# Mutating a minibinder against Sm protein B

The target is Sm protein B, with this sequence: MVLPLDVLDDNLESRMRLILKDGRRLRGEFIGYDQYMNVVLEDTEEETDESTRRLGTVVLRGNNVVSMVLDE

The starting minibinder is: MSESEILRELLKEGFKGIEAVNGDYDDDGKLLYYAILIKEEYLEDVKDIVEFLKKRYPNRKIEVAPVIGRKKRAIIYVYPIN

All structures here are computed, and each outcome reflects how a structure prediction rates the interface, with nothing measured in the lab.

## Round 1: N59K

The starting design is the first lead, and its N59 sits in a loop with no stable contact to the target. Lysine there leaves predicted binding about the same. It finds no lasting partner either, which probably explains why the added charge matters so little. The mutation is not kept.

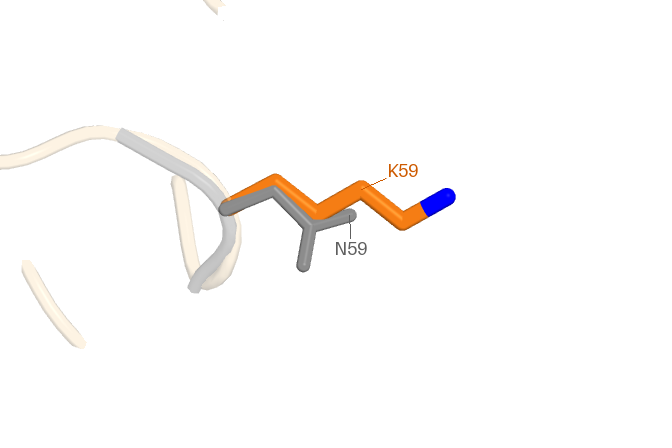
N59K, with the old side chain in gray and the new one in orange; target residues are blue in close-ups, but none is near enough to appear here. Here and below, any dashes link polar atoms that lie close in one sampled model; some don't hold up in repeat predictions, and the text doesn't count them.

## Round 2: E19H and A65N

Binder E19, on strand 1, rests against target T57 near the like charge of target E42, while binder A65, on strand 3, touches target D34, Q35 and Y36. With both mutated, the modelled interface deteriorates. The variant cannot be placed reliably, so its contacts are unknown, and this round alone cannot divide the blame. Both mutations are dropped.

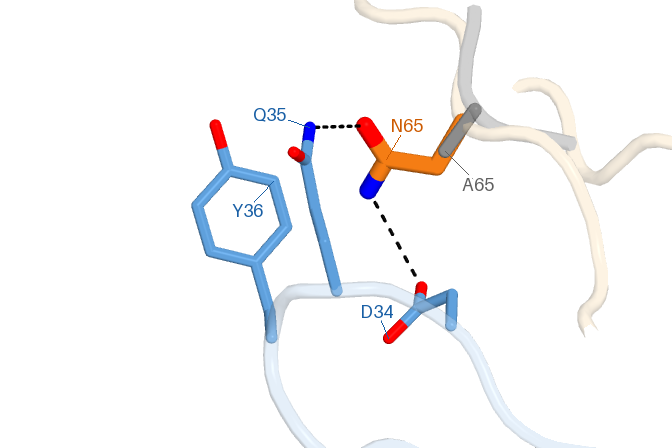
A65N with target D34, Q35 and Y36.

## Round 3: E63N

On binder strand 3, E63 hydrogen-bonds to target Y36. Shortening it to asparagine makes little difference to predicted binding. The new side chain only grazes the tyrosine, suggesting that this hydrogen bond contributes little. The current lead keeps E63.

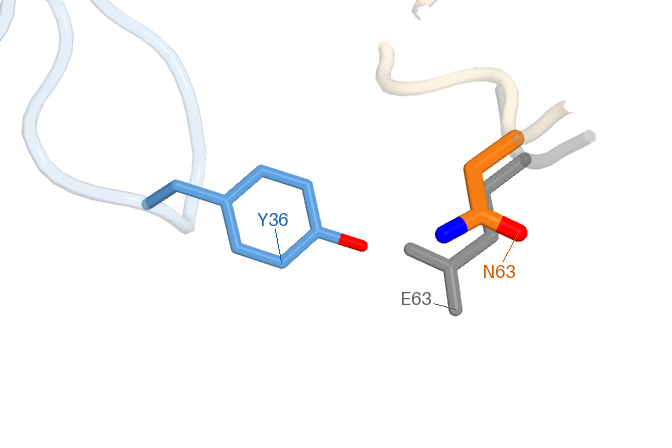
E63N beside target Y36.

## Round 4: A20V

Binder A20, on strand 1, just brushes target T57. The modelled interface holds steady with valine. The larger side chain skims target T57 and V59, while packing is lost between binder R73 and target I31 and between binder I75 and target V59. The extra bulk seems to buy nothing, and alanine stays.

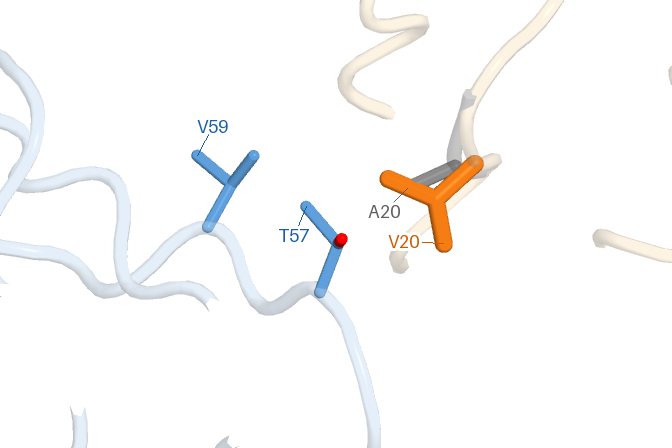
A20V with target T57 and V59.

## Round 5: N22F

N22, also on binder strand 1, hydrogen-bonds to the backbone of target V59. Phenylalanine is predicted to impair binding. No dependable arrangement of the complex emerges, but a phenyl ring cannot make that hydrogen bond and may be too large to lie against the target strand. N22 is retained.

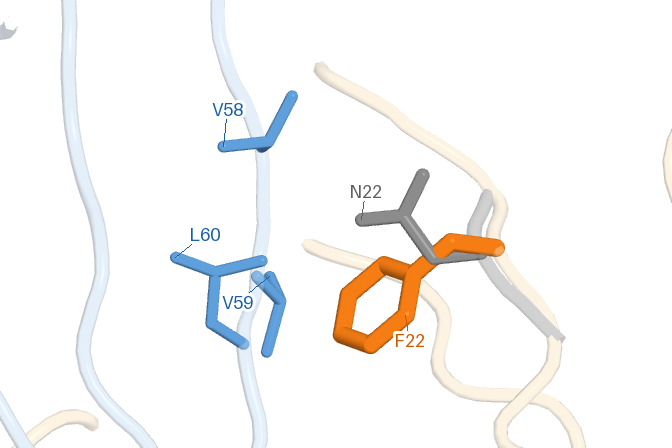
N22F laid onto the earlier design's pose, with target V58, V59 and L60.

## Round 6: E19Q and R70K

Binder E19 touches target T57 and lies close to the negative target E42. R70, in a binder loop, leans on target E13 and forms a salt bridge with it. Together, the mutations are predicted to improve binding, and this variant becomes the current lead.

Q19 keeps the T57 contact and hydrogen-bonds to E42, while K70 touches E13 without the salt bridge. A plausible reason is that the neutral amide replaces charge repulsion with a hydrogen bond, although neither mutation is tested alone.

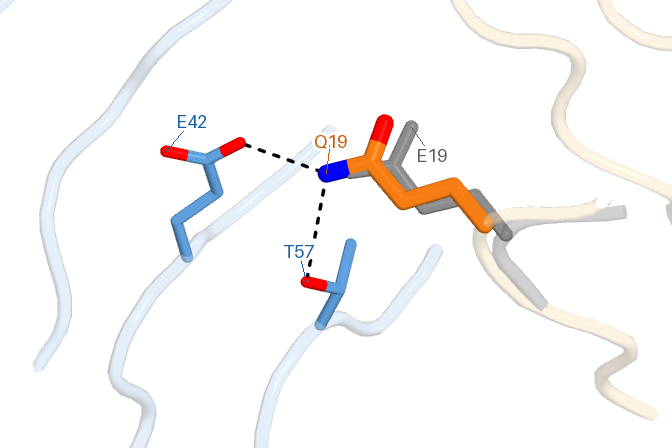
E19Q with target E42 and T57.

## Round 7: A65N

This time the mutation comes alone, replacing the binder alanine that lies against the target's D34 to Y36 stretch. The modelled interface deteriorates, so A65 stays. Asparagine touches and hydrogen-bonds to target Q35, and binder E63 gains packing against target Y36. The site probably prefers a nonpolar group, since one hydrogen bond may not repay the cost of stripping water from an amide.

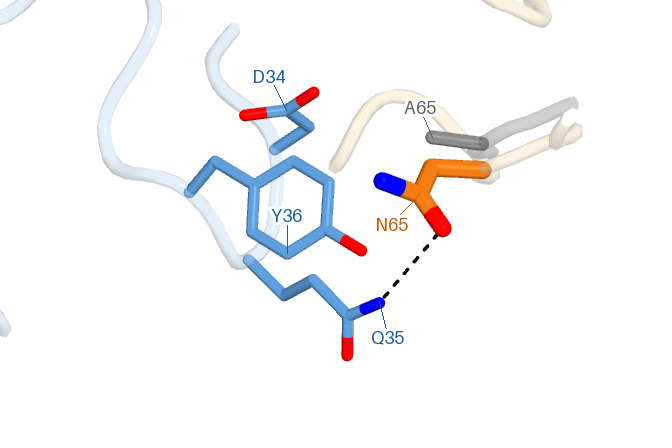
A65N beside target D34, Q35 and Y36.

## Round 8: V67S

V67, in a binder loop, nestles against target G32 and Y33. Serine is predicted to impair binding severely and is discarded. The binder's placement becomes too uncertain to read contacts from. Glycine leaves the target backbone open to close packing, and a small polar serine probably cannot cover it as valine does.

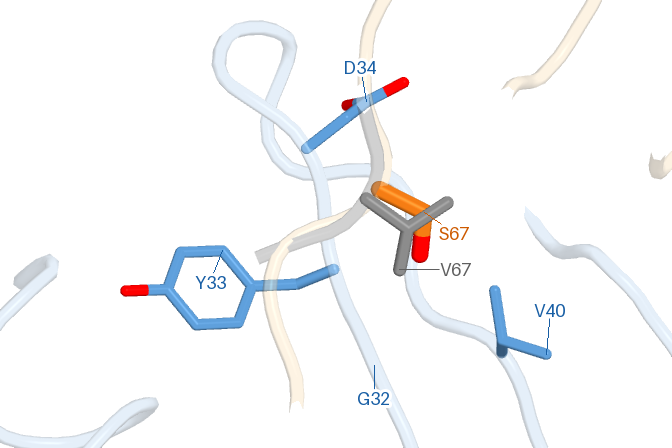
V67S with target G32, Y33, D34 and V40.

## Round 9: D24L

On binder strand 1, D24 lies against target R61 and forms a salt bridge with it. With leucine, the modelled interface improves greatly, making this the current lead.

L24 contacts target N38, V59, L60 and R61. Binder N22 now packs against target V59, the backbone of binder Y25 hydrogen-bonds to target R61, and binder D27 forms a salt bridge with target K21. Binder A65, I75 and Y77 lose their contacts with target D34, V59 and N38, respectively. Leucine likely fills a largely nonpolar patch and settles the neighboring strand, outweighing the original charge pair.

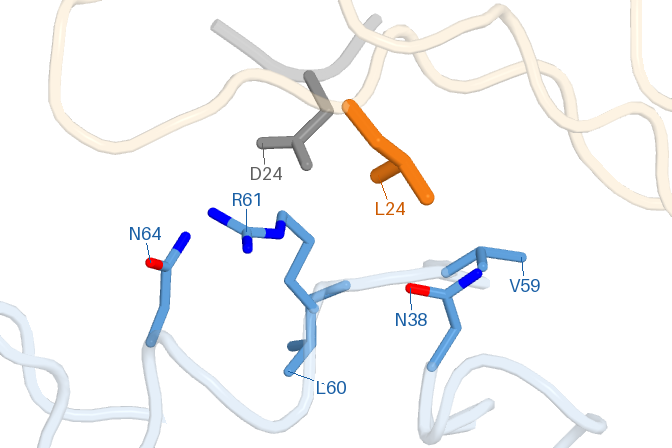
D24L among target N38, V59, L60, R61 and N64.

## Round 10: N22S

Binder N22 now both touches target V59 and hydrogen-bonds to its backbone. Predicted binding is essentially unchanged with serine. Both interactions survive, though binder L37 and V67 lose contact with target V40 and Y33, respectively. Taken with N22F, this suggests that a small hydrogen-bonding side chain is what matters here. The current lead keeps asparagine.

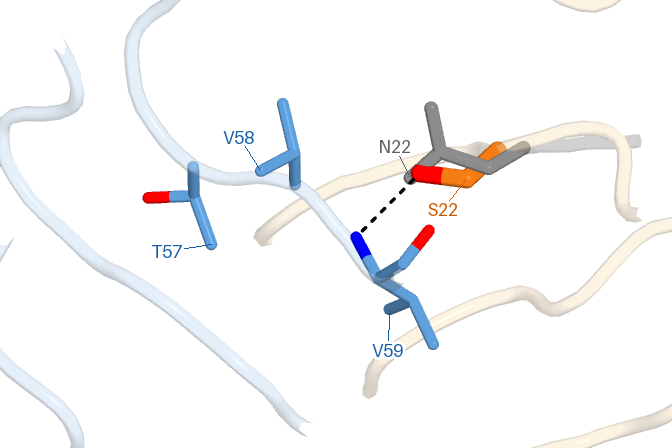
N22S with target T57, V58 and V59.

## Round 11: A20I and K70R

In the current lead, A20 rests on target T57 and K70 on target E13. The modelled interface deteriorates sharply with this pair, and neither mutation is kept.

The new residues keep those partners, but R70 does not recover its earlier salt bridge. Binder Y33, A35 and R73 lose packing against target Y36, V59 and I31, respectively. Isoleucine may exceed the room that accommodates valine at position 20, but its effect cannot be separated from that of restoring arginine.

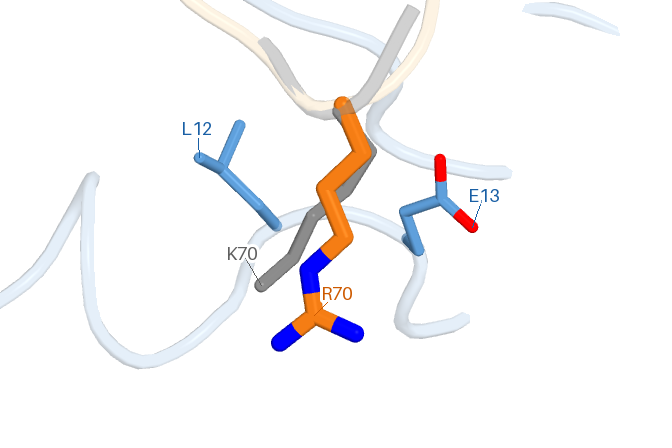
K70R with target L12 and E13.

## Round 12: L37M

L37, on binder strand 2, sits against target V40. Methionine is predicted to impair binding greatly, so leucine stays. M37 still touches V40, and nearby contacts shift both ways: binder I75, for example, trades target D34 for V59. The contacts do not explain so large a loss, though branched leucine may fit more snugly than flexible methionine.

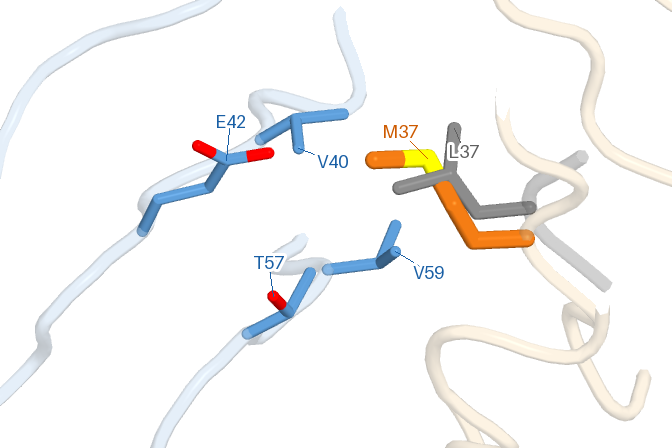
L37M with target V40, E42, T57 and V59.

## Round 13: Y25I

Binder Y25, on strand 1, hydrogen-bonds to target R61 through its backbone. Swapping in isoleucine leaves the modelled interface about as good as before. The bond persists, although binder L24 loses touch with target L60. A backbone interaction presumably depends little on the side chain. The mutation is not carried forward.

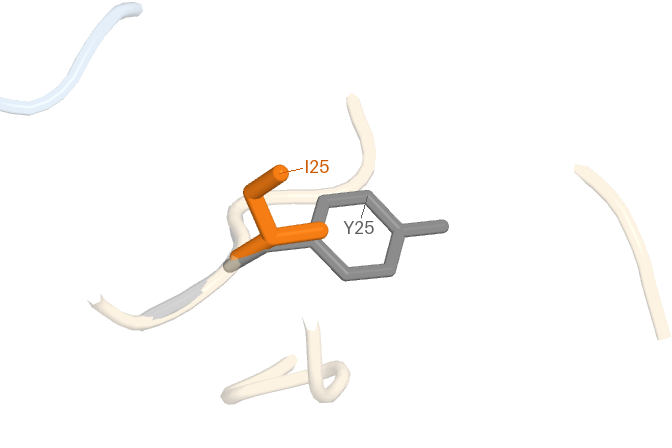
Y25I, with no target residue near enough to be drawn.

## Round 14: P66M

P66, on binder strand 3, makes only glancing contact with target Y33 and D34. The mutation is predicted to impair binding and is dropped. Methionine reaches those residues no better, and among several shifts elsewhere, binder N22 loses its packing against target V59. Proline's rigid ring may help by shaping the backbone between binder positions 65 and 67.

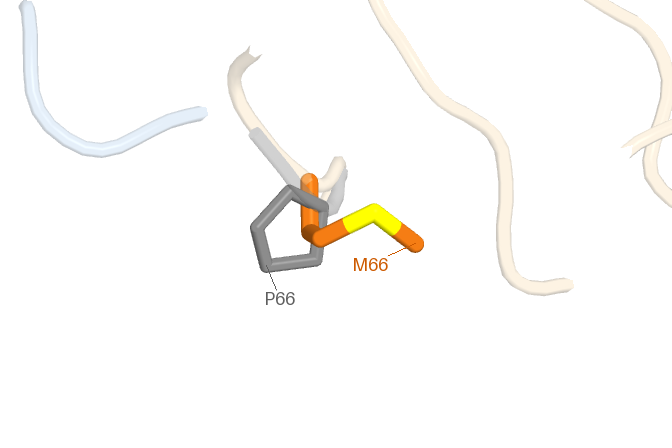
P66M, with no target residue close enough to show.

## Round 15: Y33M and Y79K

The binder's Y33, on strand 2, touches target Y36 and hydrogen-bonds to target N38, while its loop residue Y79 hydrogen-bonds to target Y36. Replacing both has no appreciable effect on predicted binding.

Neither new residue holds a target contact. However, binder A65 gains packing against target D34 and Y36, and binder Y77 regains its hydrogen bond to target N38, which may offset the losses here and nearby. The current lead keeps both tyrosines.

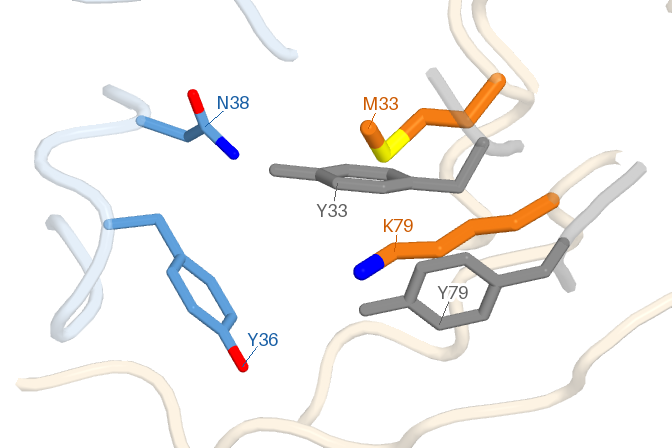
Y33M and Y79K with target Y36 and N38.

## Round 16: Y33F and R73H

Binder Y33, the partner of target Y36 and N38, now changes alongside binder R73, a loop residue that lies on target I31 and forms a salt bridge with target E42. The modelled interface deteriorates badly, and the pair is rejected.

F33 only grazes N38, and H73 scarcely reaches I31 or E42. Since losing the tyrosine is tolerated in round 15, suspicion falls on the short, mostly neutral histidine, but no variant isolates it.

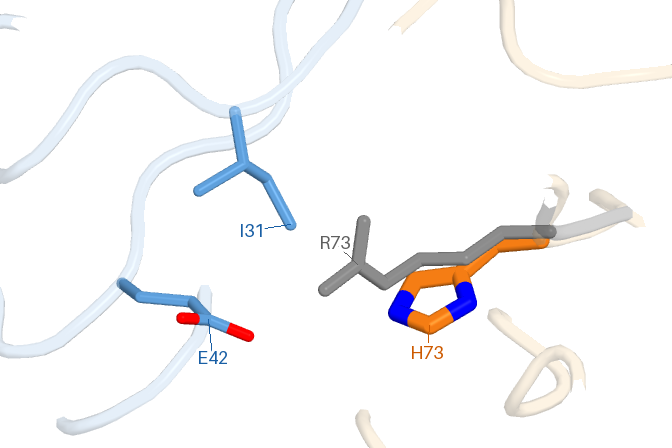
R73H with target I31 and E42.

## Round 17: A65V

In the current lead, A65 packs only against target Q35. Valine is predicted to improve binding, and the variant takes over as the current lead.

V65 reaches target D34 as well as Q35. Binder E63 gains packing against target Y36 as binder Y33 loses it, binder I75 moves from target D34 to V59, and binder Y77 again hydrogen-bonds to target N38. Given the result with similarly sized asparagine, the benefit likely comes from adding bulk that is nonpolar.

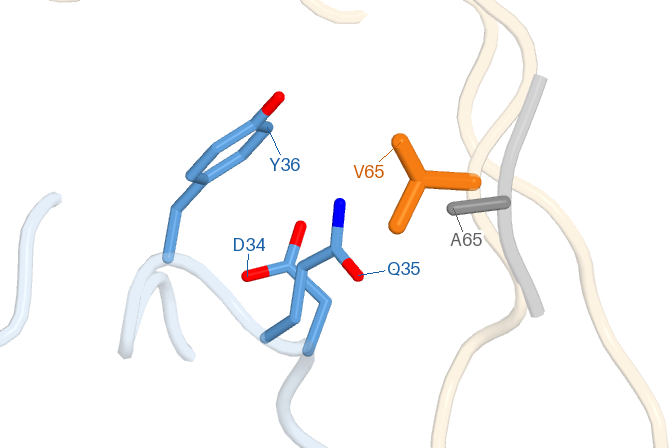
A65V with target D34, Q35 and Y36.

## Round 18: Q19R

Binder Q19 hydrogen-bonds to target E42 and rests on target T57. With arginine, the modelled interface deteriorates, so glutamine stays. R19 forms a salt bridge with E42 and adds a hydrogen bond to T57, while binder K70 picks up target L12. These gains leave the result unexplained, though confining and desolvating a long charged side chain may cost more than they return.

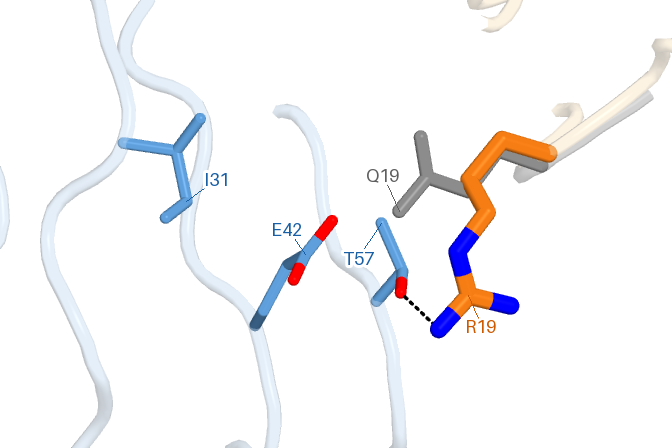
Q19R with target I31, E42 and T57.

## The best design and what the target wants

The best design carries E19Q, D24L, A65V and R70K. Its interface is modelled with confidence, and it is predicted to bind far better than the starting design.

Its sequence is: MSESEILRELLKEGFKGIQAVNGLYDDDGKLLYYAILIKEEYLEDVKDIVEFLKKRYPNRKIEVVPVIGKKKRAIIYVYPIN

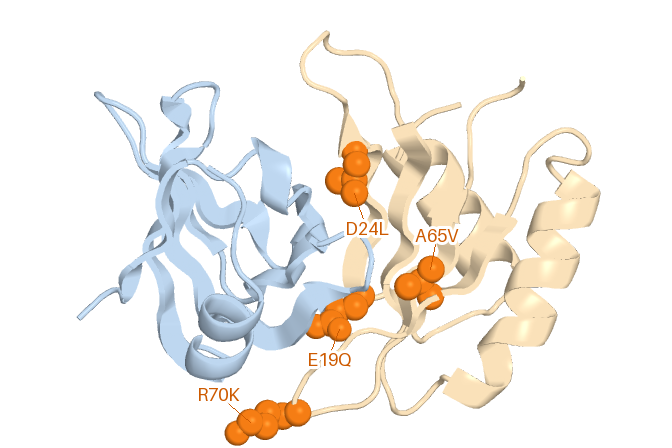
The whole final complex, with the target in pale blue, the binder in pale orange and the side chains changed from the start as orange spheres.

The predictions favor well-fitted aliphatic side chains at the heart of the interface: leucine at binder position 24 against target N38 and V59 to R61, leucine at 37 on target V40, valine at 65 on target D34 and Q35, and valine at 67 over target G32. Proline is preferred to methionine at 66, perhaps for its backbone shape. Binder I68 pairs its backbone with that of target Y33, and binder Y77 hydrogen-bonds to target D34 and N38, though neither is tested by mutation.

Around that core, they favor a small hydrogen-bonding residue, asparagine or serine, at binder position 22 for the backbone of target V59. With less certainty, because the evidence comes mostly from paired mutations, they favor neutral glutamine at 19 facing target E42, lysine at 70 by target E13, and arginine at 73 spanning target I31 and E42.

The predictions argue against polar replacements at binder positions 65 and 67, an aromatic ring at 22, methionine at 37 and possibly anything larger than valine at 20. They also discourage choosing a residue only for its salt bridge, since leucine outperforms aspartate at 24 and glutamine outperforms arginine at 19.